User: What is the target, and where does the binder sit on it?

Model: The target is a MIP18 family-like domain-containing protein from the TACK group of archaea. The binder, a nanobody, is modelled against a site made of loops and an adjoining helical surface. All structures and effects here are predicted rather than measured, and real binding may differ.

User: The target sequence is: MGRTLVTVEAVEKELEKVVDPEIGLPITEMHLVDEINIQDNGDIFIKYHLTAPFCPPIFAEDIGMNIRTLTSKLEGVKNVTVILHGHALANEINQRVNPGYTPPPAQTASLAQPKV

The starting nanobody is: EVQLVESGGGVVQPGGSLRLSCAASGFTFSENVMYWYRQAAGIERELIASISSGGNTYYVDSVKGRFTISRDNSENTMYLQMNSLRAEDTGLYYCAKSKTELLDGYRLFLPDLYWGQGTLVTVSS

Computed backbone of the complex, before any changes:
Amino acid sequence: MGRTLVTVEAVEKELEKVVDPEIGLPITEMHLVDEINIQDNGDIFIKYHLTAPFCPPIFAEDIGMNIRTLTSKLEGVKNVTVILHGHALANEINQRVNPGYTPPPAQTASLAQPKV
Amino acid sequence: EVQLVESGGGVVQPGGSLRLSCAASGFTFSENVMYWYRQAAGIERELIASISSGGNTYYVDSVKGRFTISRDNSENTMYLQMNSLRAEDTGLYYCAKSKTELLDGYRLFLPDLYWGQGTLVTVSS
Repeated sequence: MGRTLVTVEAVEKELEKVVDPEIGLPITEMHLVDEINIQDNGDIFIKYHLTAPFCPPIFAEDIGMNIRTLTSKLEGVKNVTVILHGHALANEINQRVNPGYTPPPAQTASLAQPKV
Repeated sequence: EVQLVESGGGVVQPGGSLRLSCAASGFTFSENVMYWYRQAAGIERELIASISSGGNTYYVDSVKGRFTISRDNSENTMYLQMNSLRAEDTGLYYCAKSKTELLDGYRLFLPDLYWGQGTLVTVSS
């Protein structure tokens, strides 16, 4: 008996419903979604950015929460983590969007970043 | 009730200039992103420019450097200054704003927009 896993295509379909209010286009059409990682257990990690680092934080939070809510409803999804990067208030927004989220520990400047 | 009323369209020669206005009412103008769209004959409406609540602007490549979007929040009015007009700029120009709904207590911005009635710009010799 196999379990049905959520697919990248199903996640992308949900993300097409999320519109950037500053441009009025879906975030997928604007290429604002940088990563979609789906684990075998149904955990999902999504990384996004916005068109500017100072986009109004309330819009950035709305977008992050919309992504989390829409993708969380897909069959086979366990937990969804939604990470904004490149925004001036990214850490605050990520903690509000992802209850219980703890940023990764800092790494020394002499180490290469882990491959994703 | 959301109302958007465009004005300032007209007939102009290539290389000329026009300034369009959009008078807005029925919502908190200063908190909304506003858009200009245009529609040439036989073509779907296309976004040409937007301006955020904070004043950040976006332009499509075909108008960049020739058109300037601006807003006056005290007058609830958005403007489009159009310079170096070309024949291909001919069309109906629409003011627009987003519709929204709530999704789990947060705003989901919809692809549907509120539209004005349009103002006609004709560029011809």

Numbering runs sequentially along each chain, without an antibody scheme. What does the binder replacement F109L do?

Model: F109, in CDR3, rests against the target's V19, P21 and F59. The predicted effect of leucine is negative, so the start remains the baseline, the best design so far. The variant has no reliable pose, but a smaller side chain probably covers this nonpolar patch less well.

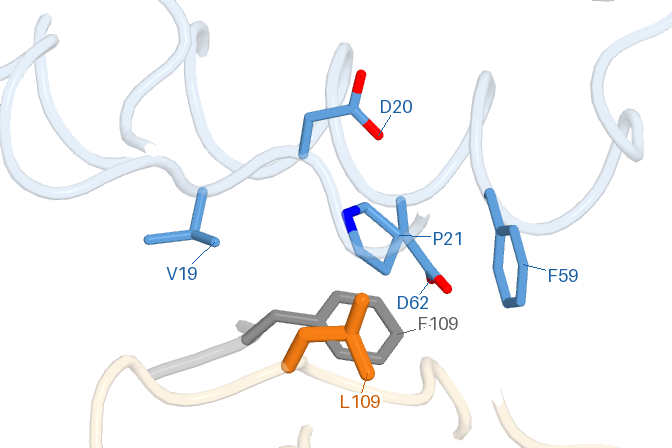
F109L overlaid on the baseline pose near target V19, P21 and F59, with the old side chain gray, the new one orange and target residues blue. Throughout, dashed lines are the polar contacts of just the one model drawn; some don't hold up in repeat predictions, and the text doesn't count them.

User: What about Y35A, L103I, D104I and R107Y together?

Model: Y35, in CDR1, hydrogen-bonds to the target's P21 backbone and touches I23 and G24. In CDR3, L103 lies on target N66, T69 and L70, while D104 grazes T69. R107 meets target F59, forms a salt bridge with D62, and bonds through its backbone to D62 and N66. This variant comes out behind in the prediction and is dropped. Its placement is uncertain, and no single replacement can be blamed.

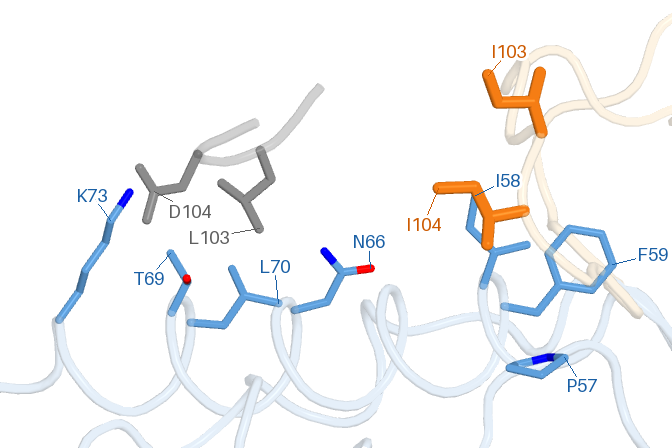
L103I and D104I overlaid on the baseline pose near target N66, T69 and L70.

User: How does S53F fare?

Model: S53, in CDR2, only brushes target F59. The predicted effect is negative, and serine stays. There is no dependable pose to explain this, though the ring may be too bulky here.

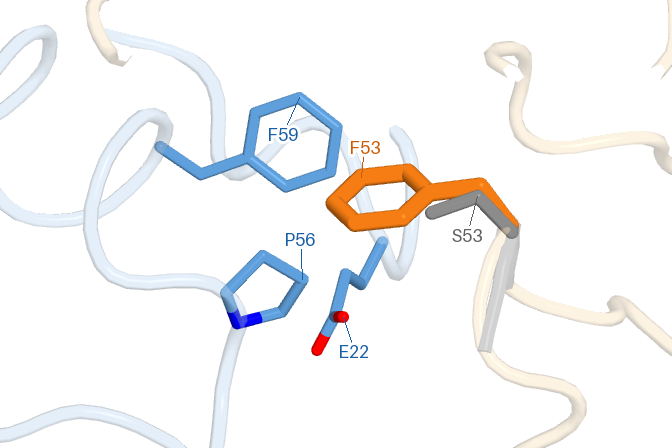
S53F overlaid on the baseline pose near target E22, P56 and F59.

User: And S98L?

Model: S98, in CDR3, has no consistent contact with the target. Leucine comes out ahead in the prediction and joins the baseline. It settles against target P21 and G24, while binder V33 gains contact with F59. The larger nonpolar side chain likely fills space that serine leaves open beside the target loop.

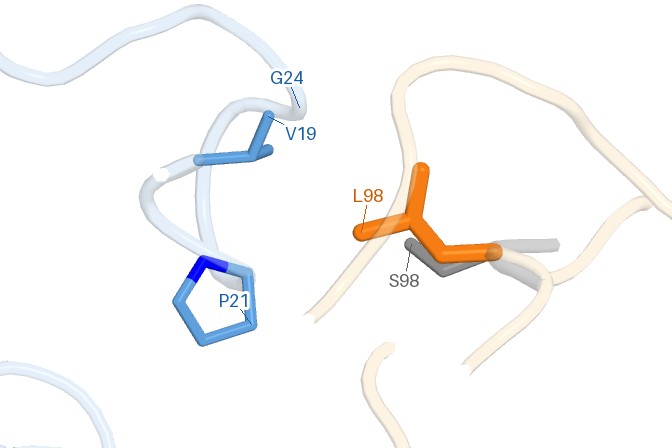
S98L with target V19, P21 and G24.

User: What happens with Y35G?

Model: In this baseline, Y35 bonds to the target's P21 backbone and leans on I23. The predicted effect is strongly negative, so tyrosine is kept. The variant cannot be placed confidently. Glycine has no side chain to reach the target loop, and it may also loosen the binder's own strand.

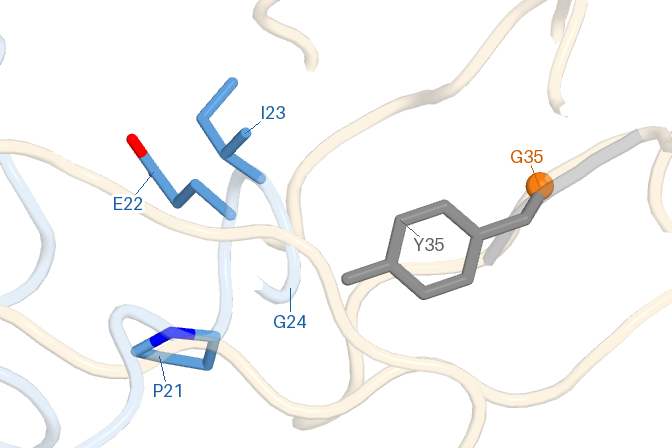
Y35G overlaid on the baseline pose near target P21, I23 and G24.

User: How about V33D, Y35L, R107N and L108T?

Model: V33, in CDR1, touches target P21, E22 and F59, and Y35 engages P21 and I23. R107 holds target F59, D62 and N66, and L108 also meets N66. The combination comes out far behind in the prediction, leaving the baseline unchanged. No trustworthy pose emerges. An acid near target E22 and the loss of the salt bridge are plausible costs, but neither is isolated.

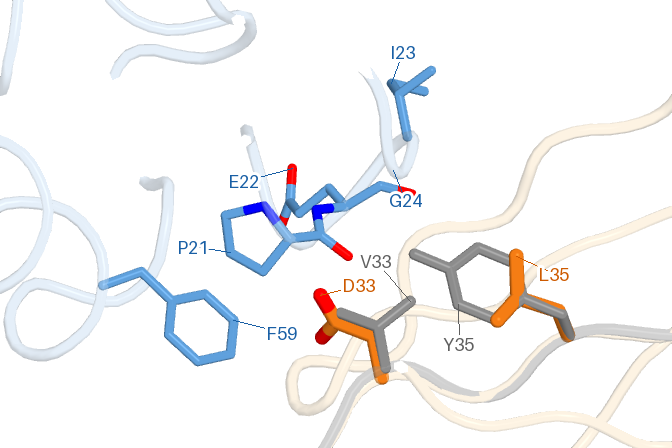
V33D and Y35L overlaid on the baseline pose near target P21, E22, I23 and F59.

User: What do E31W, S50H, F109W and L113R do together?

Model: E31, in CDR1, grazes target F59, and S50, in CDR2, grazes E22. F109 covers target V19, P21 and F59, while L113, in CDR3, has no steady partner. The predicted effect is positive, and all four enter the baseline.

W31 now touches target I58, and W109 keeps the old patch while adding D62. H50 brushes target E22 and I23, R113 brushes G24, and binder V33 loses F59. The broader ring at 109 may help, though the gain belongs to the set.

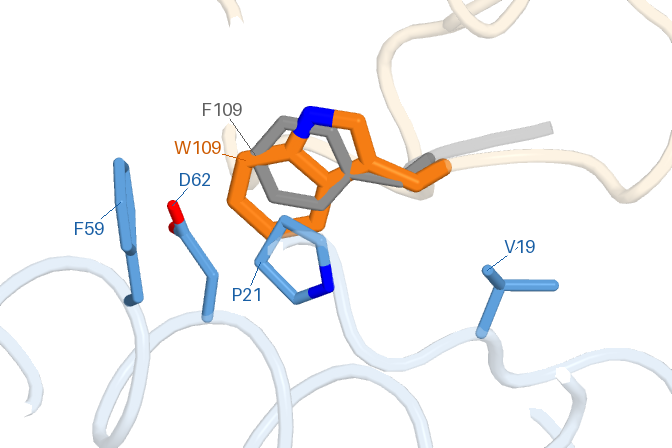
F109W with target V19, P21, F59 and D62.

User: And W31E, V33Y and Y35K?

Model: W31 lies against target I58, V33 touches P21 and E22, and Y35 at this stage bonds to the G24 backbone. The variant comes out ahead in the prediction and becomes the baseline.

E31 only skims target F59, but Y33 spans P21, E22 and F59, and K35 bonds to the E22 backbone. Binder H50 also closes onto target E22, and W109 adds I63. Tyrosine may bridge the loop and helix, while lysine seems to preserve a long hydrogen-bond donor at 35. Their separate shares are unresolved here.

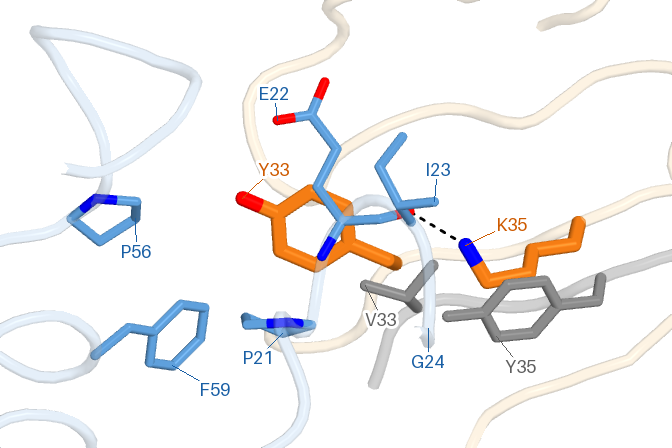
V33Y and Y35K with target P21, E22, G24 and F59.

User: What does H50S do alone?

Model: H50 rests against target E22. With serine, the predicted effect is strongly positive, and the replacement is carried forward. S50 keeps that contact and adds a hydrogen bond to the E22 backbone, while binder K35 loses its own bond there. Framework residue L47 reaches target I23, and in CDR2, S52 meets target P56 and N56 bonds to the F54 backbone. A small polar side chain probably lets this face of the nanobody sit closer.

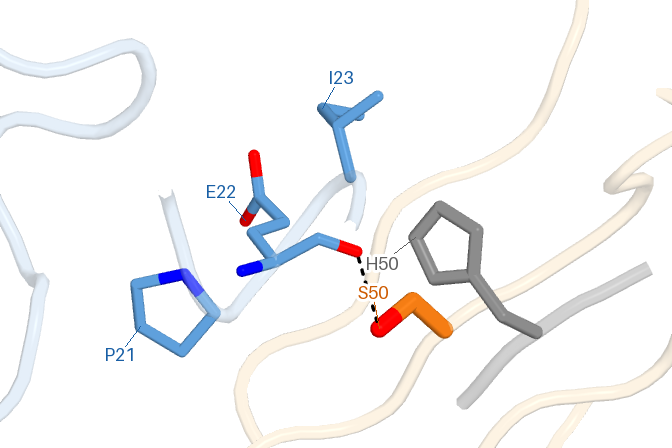
H50S with target P21, E22 and I23.

User: What about Y33V?

Model: Y33 lies across target P21, E22 and F59. Valine comes out far behind in the prediction and is not kept. It still touches P21 and E22 but misses F59. Binder S50 also loses its bond and contact with target E22, and S53 loses F59. This suggests that the ring both reaches the helix and helps seat CDR2.

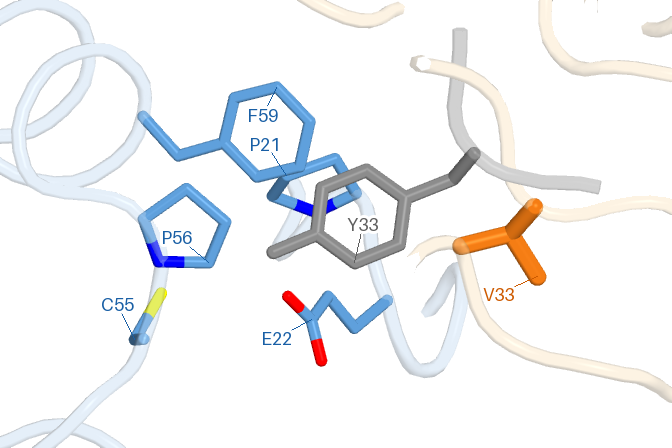
Y33V with target P21, E22 and F59.

User: And Y33K?

Model: This replaces the same ring on target P21, E22 and F59. The predicted effect is strongly negative, so Y33 stays. K33 touches target E22 and bonds to its backbone, and binder S53 gains a bond to E22. However, K35 and S50 lose their bonds to the target's P21 and E22 backbones, and L47 leaves I23. New polar contacts apparently cannot make up for the ring's broad surface.

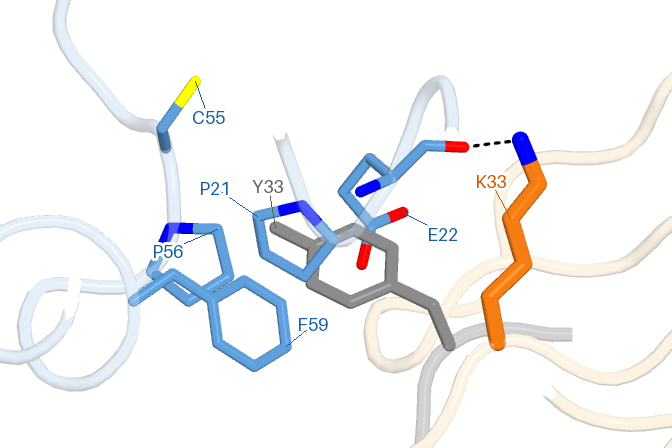
Y33K with target P21, E22 and F59.

User: How do S50E, S52M, L103V and R107S fare?

Model: S50 bonds to the target's E22 backbone, and S52 touches P56. L103 covers target N66, T69 and L70, while R107 engages F59 and D62. In the prediction this variant comes out far behind, and the baseline holds. Without a reliable pose, crowding and repulsion between binder E50 and target E22 are only one possible explanation.

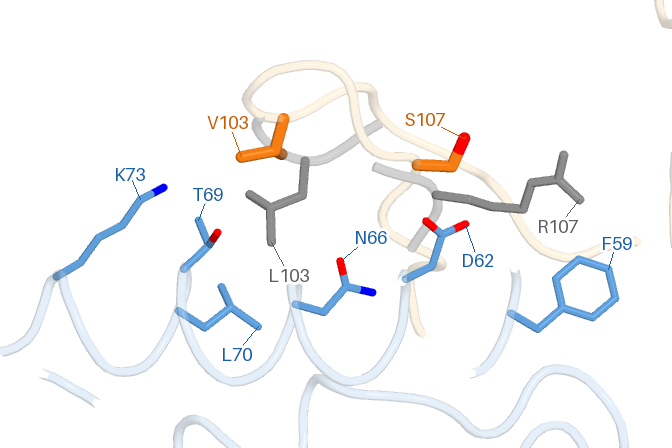
L103V and R107S with target F59, D62, N66, T69 and L70.

User: What happens with S50Y, W109N and L110Y?

Model: S50 holds target E22, W109 spreads over V19, P21, F59, D62 and I63, and L110 grazes V19. The predicted effect is strongly negative, and none is retained. The pose is unresolved. Added bulk at 50 and lost surface at 109 would both fit the earlier results, but they cannot be separated here.

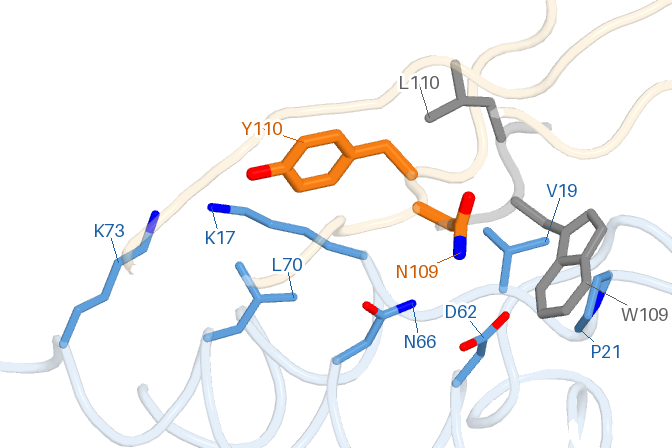
W109N and L110Y with target V19, P21 and D62.

User: How about Y33K, L98W, R107W and W109Y?

Model: Y33 contacts target P21, E22 and F59, and L98 meets P21 and G24. R107 engages target F59 and D62, beside the patch under W109. The set comes out far behind in the prediction and is dropped, with no credible placement. Y33K is already costly alone, so this says little about the other replacements individually.

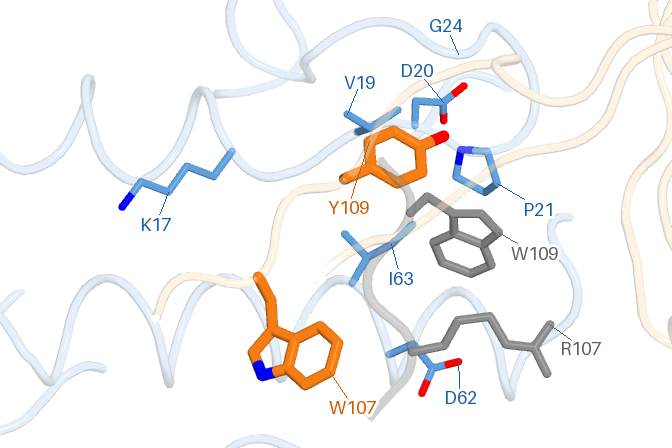
W109Y and R107W overlaid on the baseline pose near target V19, P21, D62 and I63.

User: And W109L by itself?

Model: W109 covers target V19, P21, F59, D62 and I63. Leucine has a strongly negative predicted effect, so tryptophan stays. The new contacts are uncertain, but leucine now trails both phenylalanine and tryptophan here, suggesting that the patch needs a broad ring as well as nonpolar character.

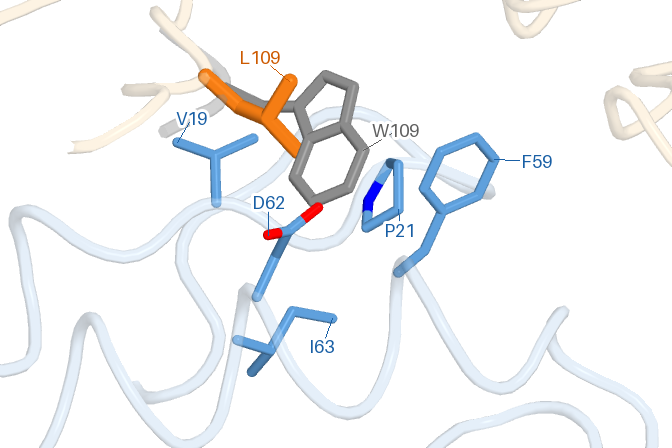
W109L overlaid on the baseline pose near target V19, P21, F59, D62 and I63.

User: Which design ranks highest overall?

Model: The baseline reached with H50S does. It comes out far ahead of the start in the prediction, with a confidently modelled interface, and differs from it by V33Y, Y35K, S98L, F109W and L113R.

Its sequence is: EVQLVESGGGVVQPGGSLRLSCAASGFTFSENYMKWYRQAAGIERELIASISSGGNTYYVDSVKGRFTISRDNSENTMYLQMNSLRAEDTGLYYCAKLKTELLDGYRLWLPDRYWGQGTLVTVSS

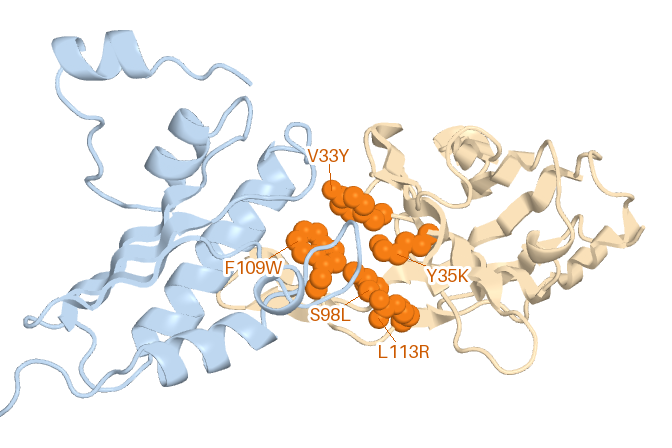
The whole final complex, with the target pale blue, the binder pale orange and side chains that differ from the start as orange spheres.

User: What does this target want from a binder?

Model: The predictions favor broad aromatic side chains around target P21 and F59, supplied by binder Y33 and W109. Along the target loop from P21 to G24, they favor a nonpolar leucine at 98, a small hydrogen-bonding serine at 50, and a long donor at 35, such as lysine or tyrosine, that can reach the backbone. Binder L103, Y106, R107 and L108 line the target helix, and R113 bonds to the G24 backbone, though no variant tests these individually.

The predictions disfavor valine or lysine at 33, glycine at 35, leucine at 109, and bulky rings at 50 or 53.